Antibody Fv design against a Halogeometricum DUF7344 protein

The target is a DUF7344 domain-containing protein from Halogeometricum. Its binding site is a strongly acidic surface of strands and loops, flanked by helices.

Target sequence: MDSYDPATLSKDEAYEFASNERRRSLIRTLIADGAQPLSRVVDEVVPDAYEESFEDSCVDARRNVRIALGHTDIPRLDAGGVVDYDYADEVVAPDDRIEELEPLV

Starting Fv: VH: QVQLVQSGAEVKKPGSSVKVSCKASGYTSGFKRINWVRQAPGQGLEWMGRINTDLGIIDYNGKFKGRVTITADKSTSTAYMELSSLRSEDTAVYYCARFRWSTGDRDYWGQGTLVTVSS VL: DIVMTQTPLSLPVTPGEPASISCRSSKSLLHSNGITLLYWYLQKPGQSPQLLIYQVSNRASGVPDRFSGSGSGTDFTLKISRVEAEDVGVYYCAQGLEVPYTFGGGTKVEIK

All structures and binding effects here are computed predictions that only experiments could confirm. Numbering is sequential along each chain; antibody residues are marked VH or VL, and unmarked residues are the target's.

At the start, VH Arg33, VH Arg50, VH Arg98 and VH Arg100 form salt bridges with target aspartates, while CDR-L1 gathers around Tyr87. Each design is built from and compared with the reference, the best design so far, initially the starting Fv.

VH T28S with VH K32S is predicted to be roughly neutral. In CDR-H1, the hydrogen bond from VH Thr28 to Asp96 is lost, as is a lysine that only grazes Asp84, Asp95 and Asp96. Neither seems essential.

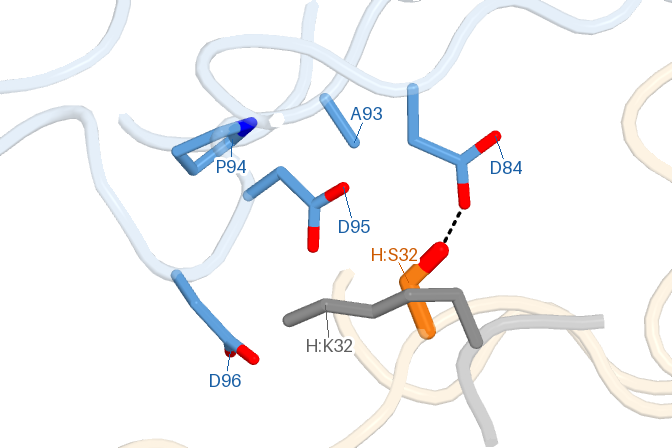
VH K32S near Asp84, Ala93 and Asp95, with the old side chain gray, the new one orange and target residues blue. These views use one predicted model apiece and draw its polar contacts as dashes; the discussion ignores those that don't recur across predictions.

Combining VH T28S, VH K32L and VL L37Y is predicted to be strongly deleterious. No reliable pose emerges. VL Leu37 normally rests against Tyr87, where a larger tyrosine might not fit, but the VH leucine could also contribute.

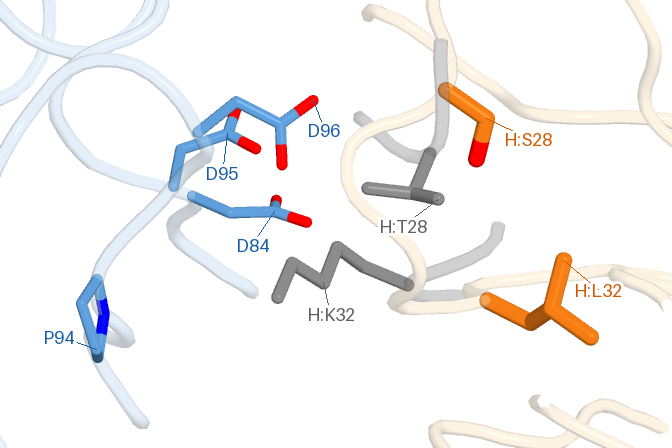
VH K32L and T28S, overlaid on the reference pose near Asp84, Asp95 and Asp96.

The design with VL H31L, E98M and Y101M is predicted to be strongly deleterious, and its placement is uncertain. Leucine cannot reproduce the hydrogen bonds from VL His31 to Glu90 and the Tyr87 backbone. The VL Tyr101 ring against Ala88 is also removed, so the cause is not isolated.

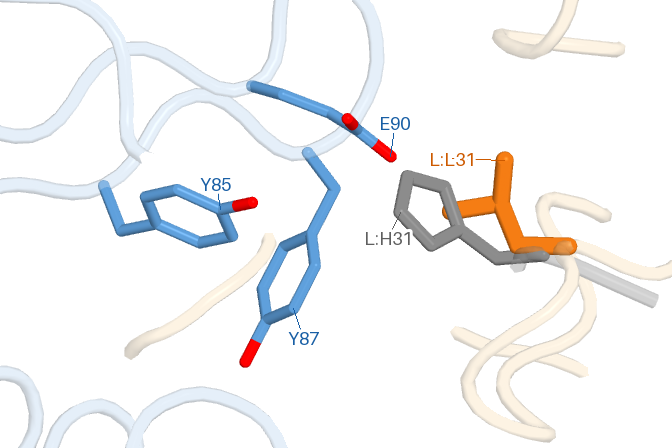
VL H31L beside Tyr85, Tyr87 and Glu90.

Together, VH T28V, VH R33E and VL H31N are predicted to be strongly deleterious. VH Arg33 pairs with Asp84 and Asp86 in the reference, and glutamate would probably repel both. With no dependable pose and other hydrogen-bonding residues altered, this remains an inference.

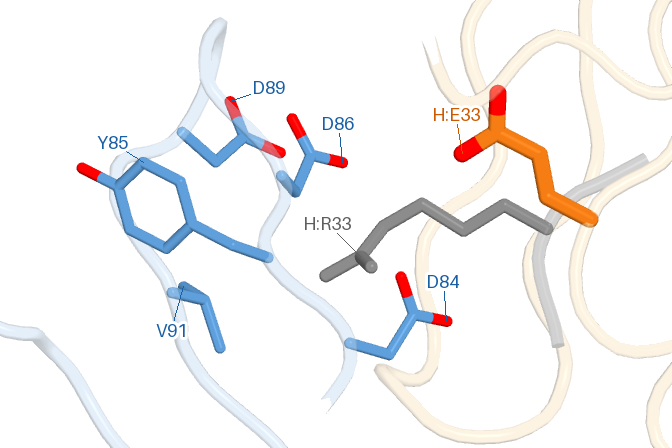
VH R33E among Asp84, Asp86 and Asp89.

VH R100W plus VL S32I is predicted to be about neutral. The CDR-H3 tryptophan trades salt bridges with Asp78 and Asp95 for packing against Asp78 and Ala79, while VL Ile32 meets Arg66. The Fv shifts, and VH Lys32 and VH Arg33 pick up the released aspartates, which may compensate.

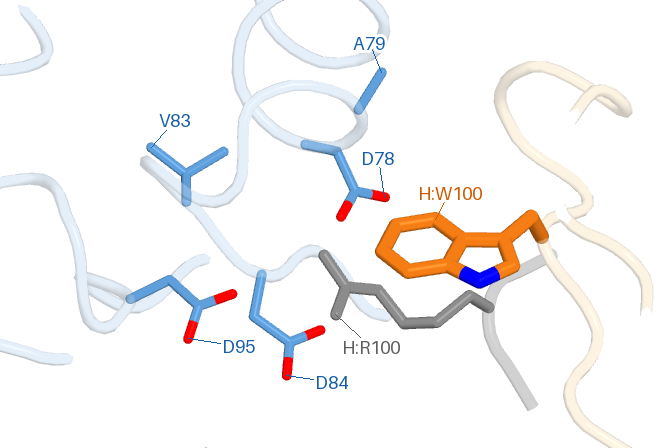
VH R100W near Asp78, Ala79 and Asp95.

Pairing VH S29F with VL L37Y is predicted to be strongly deleterious. VH Ser29 lies against Asp96 and hydrogen-bonds to it through its own backbone. An aromatic ring could crowd either this spot or Tyr87, though the complex is too uncertain to tell.

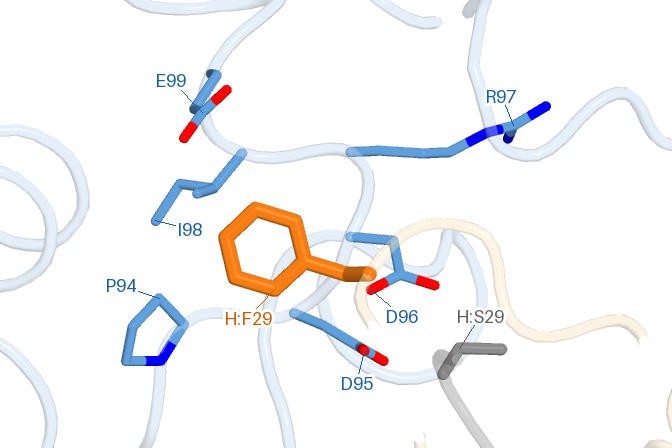
VH S29F, overlaid on the reference pose near Pro94, Asp96 and Glu99.

A design carrying VH S29F, VL H31D and VL L37Y is predicted to be strongly deleterious as well, again without a trustworthy pose. It repeats both bulky substitutions and puts a negative charge where VL His31 bonds to Glu90.

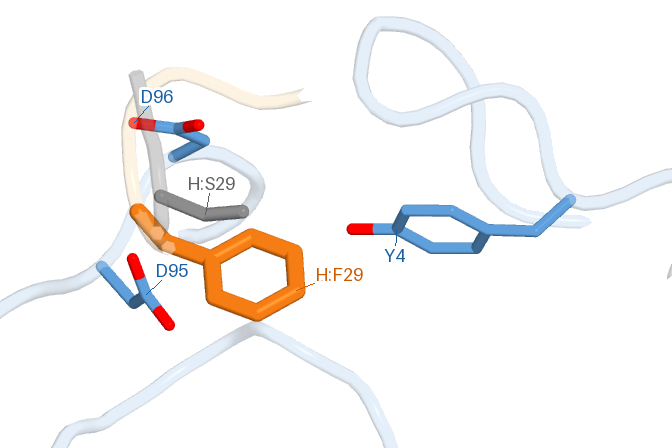
VH S29F, overlaid on the reference pose near Tyr4, Asp95 and Asp96.

The net effect of VH N52E, VL I35R and VL L37E is predicted to be roughly neutral. Both VL positions give up their packing with Tyr87, but in a shifted pose VL Arg35 forms a salt bridge with Asp78, perhaps offsetting the loss. VH Glu52 only brushes Ala35.

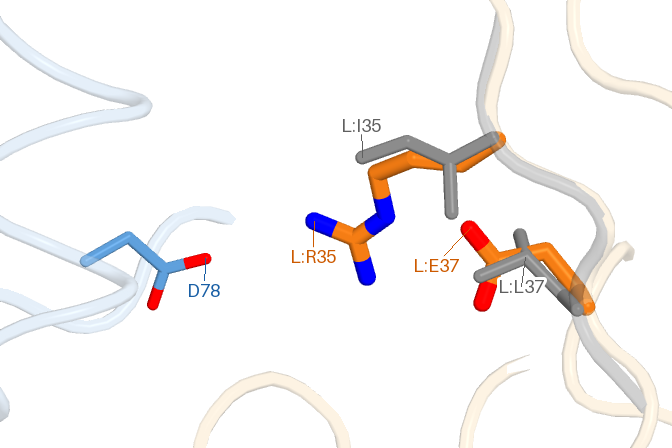
VL I35R and L37E near Asp78, with the reference overlaid on the new pose.

VH R33W, R50H and T103L are collectively predicted to be about neutral. The arginines' salt bridges to Asp84, Asp86 and Asp89 disappear, while VH Leu103 keeps the contact with Ala79. As the pose adjusts, VH Trp33 lies against Asp86 and VH Ile57 against Val91, so packing may substitute for some charge pairing.

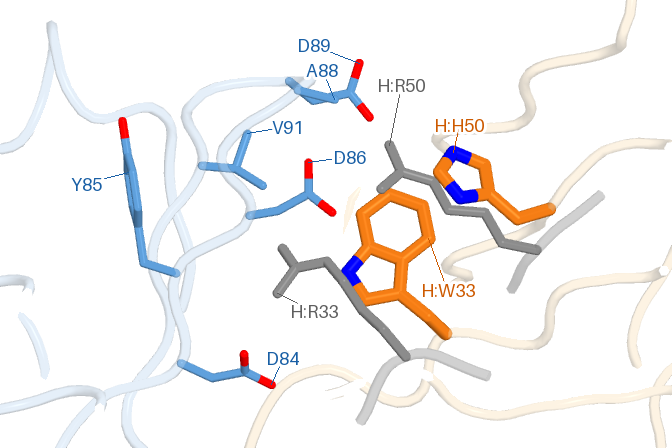
VH R33W and R50H beside Asp84, Asp86 and Asp89.

Introducing VH K32S, VH T103S and VL L37E is predicted to be deleterious. The changes trim the side chain touching Ala79 and replace a leucine on Tyr87 with an acid. The pose is unresolved, but a more negative Fv may suit this acidic site poorly; the earlier design with VL L37E also added an arginine.

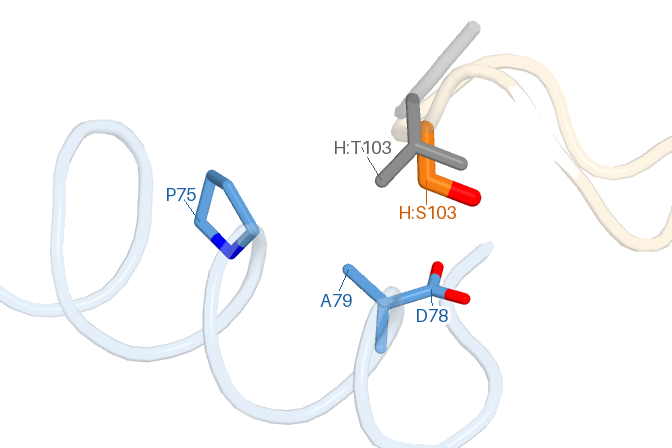
VH T103S near Pro75, Asp78 and Ala79.

VL H31S with VL S32R is predicted to be close to neutral. Serine loses the histidine's contacts with Tyr87 and Glu90, while VL Arg32 forms a salt bridge to Glu90, albeit close to the positive Arg66. That bridge may explain why losing the histidine is tolerated here.

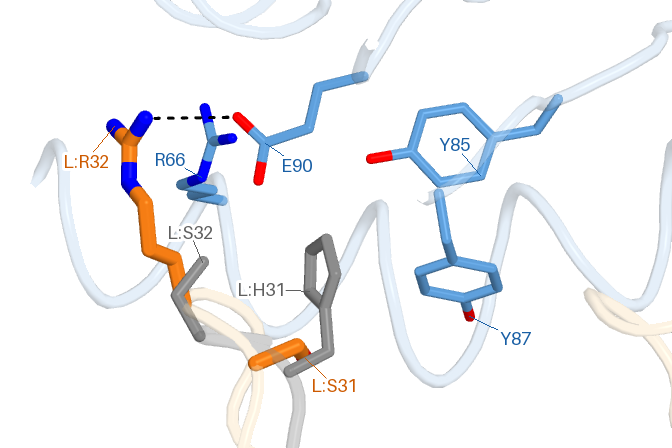
VL H31S and S32R with Arg66, Tyr87 and Glu90.

The pair VH S29N and R50W is predicted to be strongly deleterious, leaving no well-defined complex. Tryptophan cannot replace the salt bridges from VH Arg50 to Asp86 and Asp89. Since histidine was tolerated there in another combination, bulk or the change beside Asp96 may matter more than charge alone.

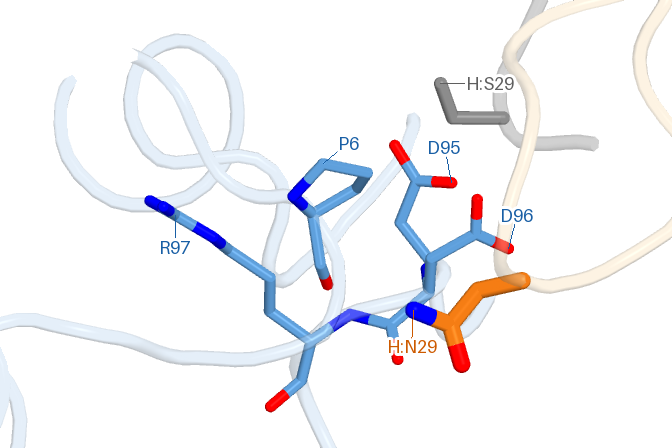
VH S29N, overlaid on the reference pose near Asp95, Asp96 and Arg97.

Making VH G30R, K32G and N52E is predicted to be beneficial. Where glycine had no lasting contact, VH Arg30 lies along Pro94 and forms a salt bridge with Glu99. VH Gly32 and VH Glu52 touch little. Elsewhere, VH Ser29 releases Asp96, while hydrogen bonds appear from VH Asp54 to the Ala35 backbone and from VL Tyr101 to Asp86. The arginine is a plausible contributor, but is not tested alone. All three changes carry forward in the new reference.

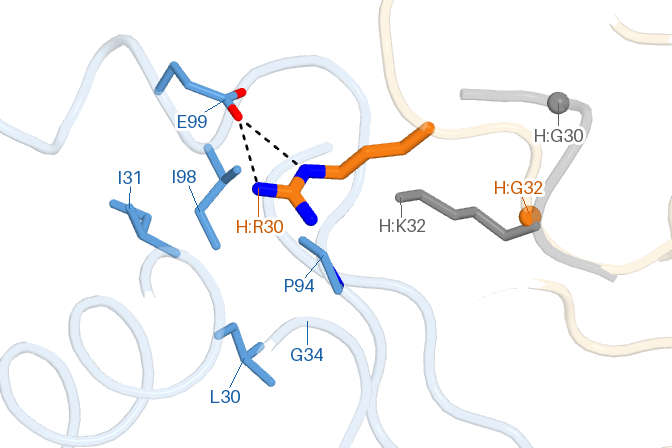
VH G30R and K32G near Ile31, Pro94 and Glu99, with the previous reference overlaid on the new pose.

Adding VH L55E and S102V is predicted to be strongly beneficial. In CDR-H3, valine exchanges serine's hydrogen bond to Asp78 for packing against Pro75, Asp78, Tyr85 and Tyr87, a ring-lined patch that should suit a compact nonpolar side chain. VH Glu55 keeps the contact with Ala35 but loses Val91, and CDR-H1 gains hydrogen bonds to the backbones of Ile31 and Asp96. The two changes cannot be credited separately, and both join the reference.

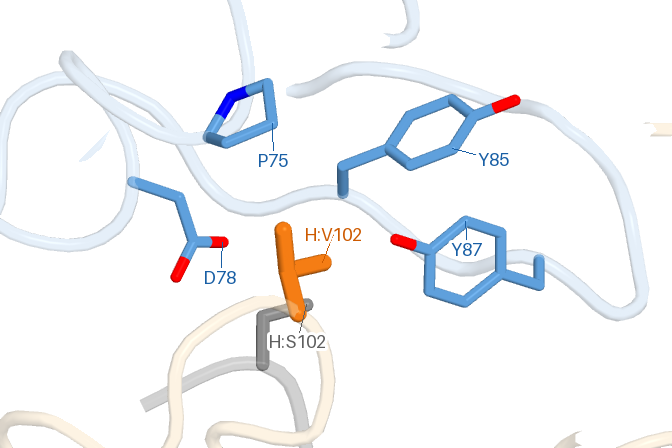
VH S102V among Pro75, Asp78, Tyr85 and Tyr87.

On this reference, VH G32R with VL H31F is predicted to be strongly deleterious, and the Fv cannot be placed reliably. Phenylalanine keeps a ring but cannot make the histidine's hydrogen bond to the Tyr87 backbone. Arginine may also crowd the remodelled CDR-H1, although the starting loop accommodated lysine.

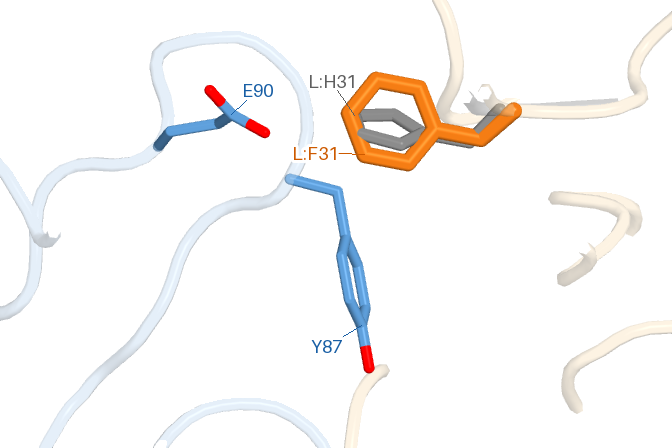
VL H31F, overlaid on the reference pose near Tyr87 and Glu90.

VH R33H together with VL N33I is predicted to be strongly deleterious. VH Arg33 now forms salt bridges with Asp84 and Asp89 and bonds to the backbones of Asp84 and Val91, whereas VL Asn33 hardly reaches the target. A shorter, mostly uncharged histidine probably cannot sustain that network, though no credible pose is available to show it.

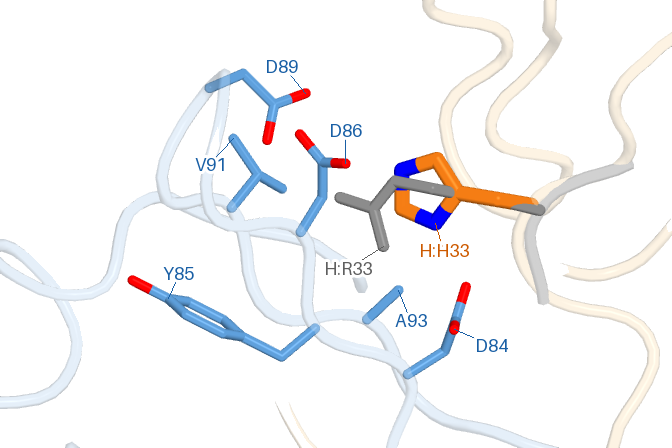
VH R33H, overlaid on the reference pose near Asp84, Asp89 and Val91.

The combination of VH D54L and T103V is predicted to be deleterious. Leucine stays against Pro94 but loses the aspartate's hydrogen bond to the Ala35 backbone, while valine preserves packing with Pro75 and Ala79. CDR-H1 also rearranges its bonds, with VH Arg30 releasing the Ile31 and Asp96 backbones. These losses may explain the decline.

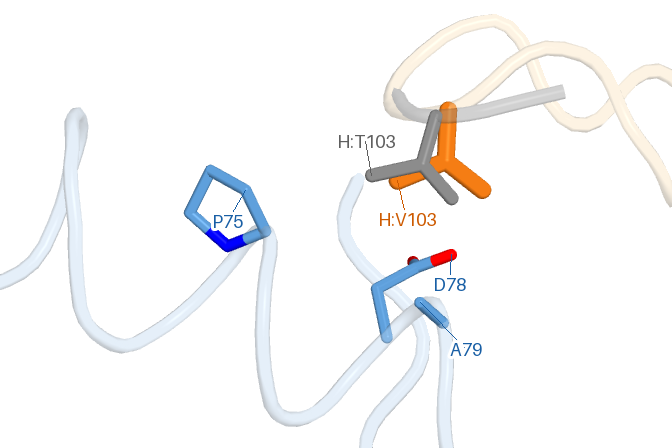
VH T103V beside Pro75, Asp78 and Ala79.

VH D59F with VL G96P and Y101D is predicted to be deleterious. Phenylalanine replaces a like-charge approach to Asp89 with packing, and VL Pro96 only skims Tyr87 and Ala88. However, VL Asp101 loses the tyrosine's hydrogen bond to Asp86 and its contact with Ala88, which may outweigh any relief.

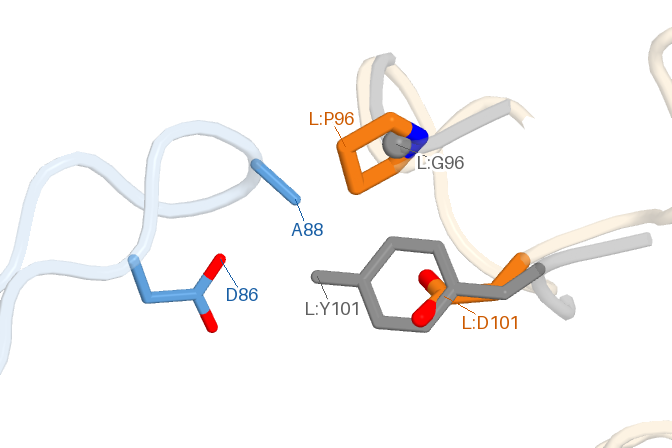
VL Y101D and G96P near Asp86 and Ala88.

The best design overall carries VH G30R, K32G, N52E, L55E and S102V, with VL unchanged. It is predicted to be a large improvement on the start, and its interface is modelled with confidence.

Final Fv: VH: QVQLVQSGAEVKKPGSSVKVSCKASGYTSRFGRINWVRQAPGQGLEWMGRIETDEGIIDYNGKFKGRVTITADKSTSTAYMELSSLRSEDTAVYYCARFRWVTGDRDYWGQGTLVTVSS VL: DIVMTQTPLSLPVTPGEPASISCRSSKSLLHSNGITLLYWYLQKPGQSPQLLIYQVSNRASGVPDRFSGSGSGTDFTLKISRVEAEDVGVYYCAQGLEVPYTFGGGTKVEIK

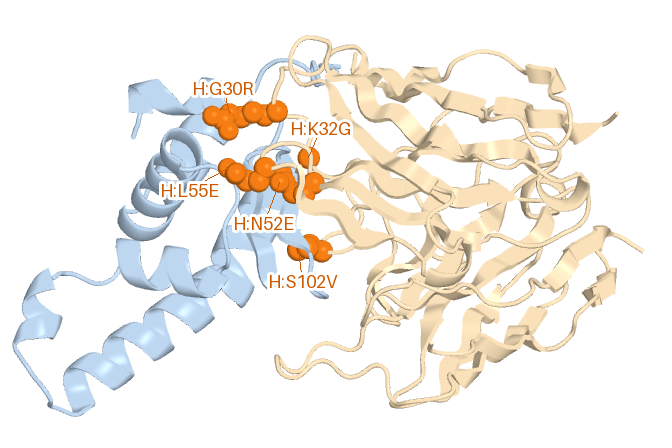
The final complex, with the target pale blue, the Fv pale orange and side chains that differ from the start as orange spheres.

The predictions favor arginines facing the target's acids: VH Arg30 at Glu99, VH Arg33 and VH Arg50 across Asp84, Asp86 and Asp89, and VH Arg98, VH Arg100 and VH Arg106 across Asp78, Asp95 and Asp96. They also favor compact nonpolar side chains around Tyr87, supplied by VH Val102, VL Ile35 and VL Leu37. Hydrogen-bonding side chains complete the interface, with VH Asp54 at the Ala35 backbone, VL His31 at the Tyr87 backbone and VL Tyr101 at Asp86. Acids are accommodated in CDR-H2 near Ala35.

Because changes always come in groups, the cautions are provisional. The predictions disfavor designs with larger residues at VH 29, tyrosine at VL 37, glutamate or histidine at VH 33, or aspartate at VL 101. Losing VL His31 or a salt-bridging arginine is predicted to be tolerated only in designs where new contacts appear.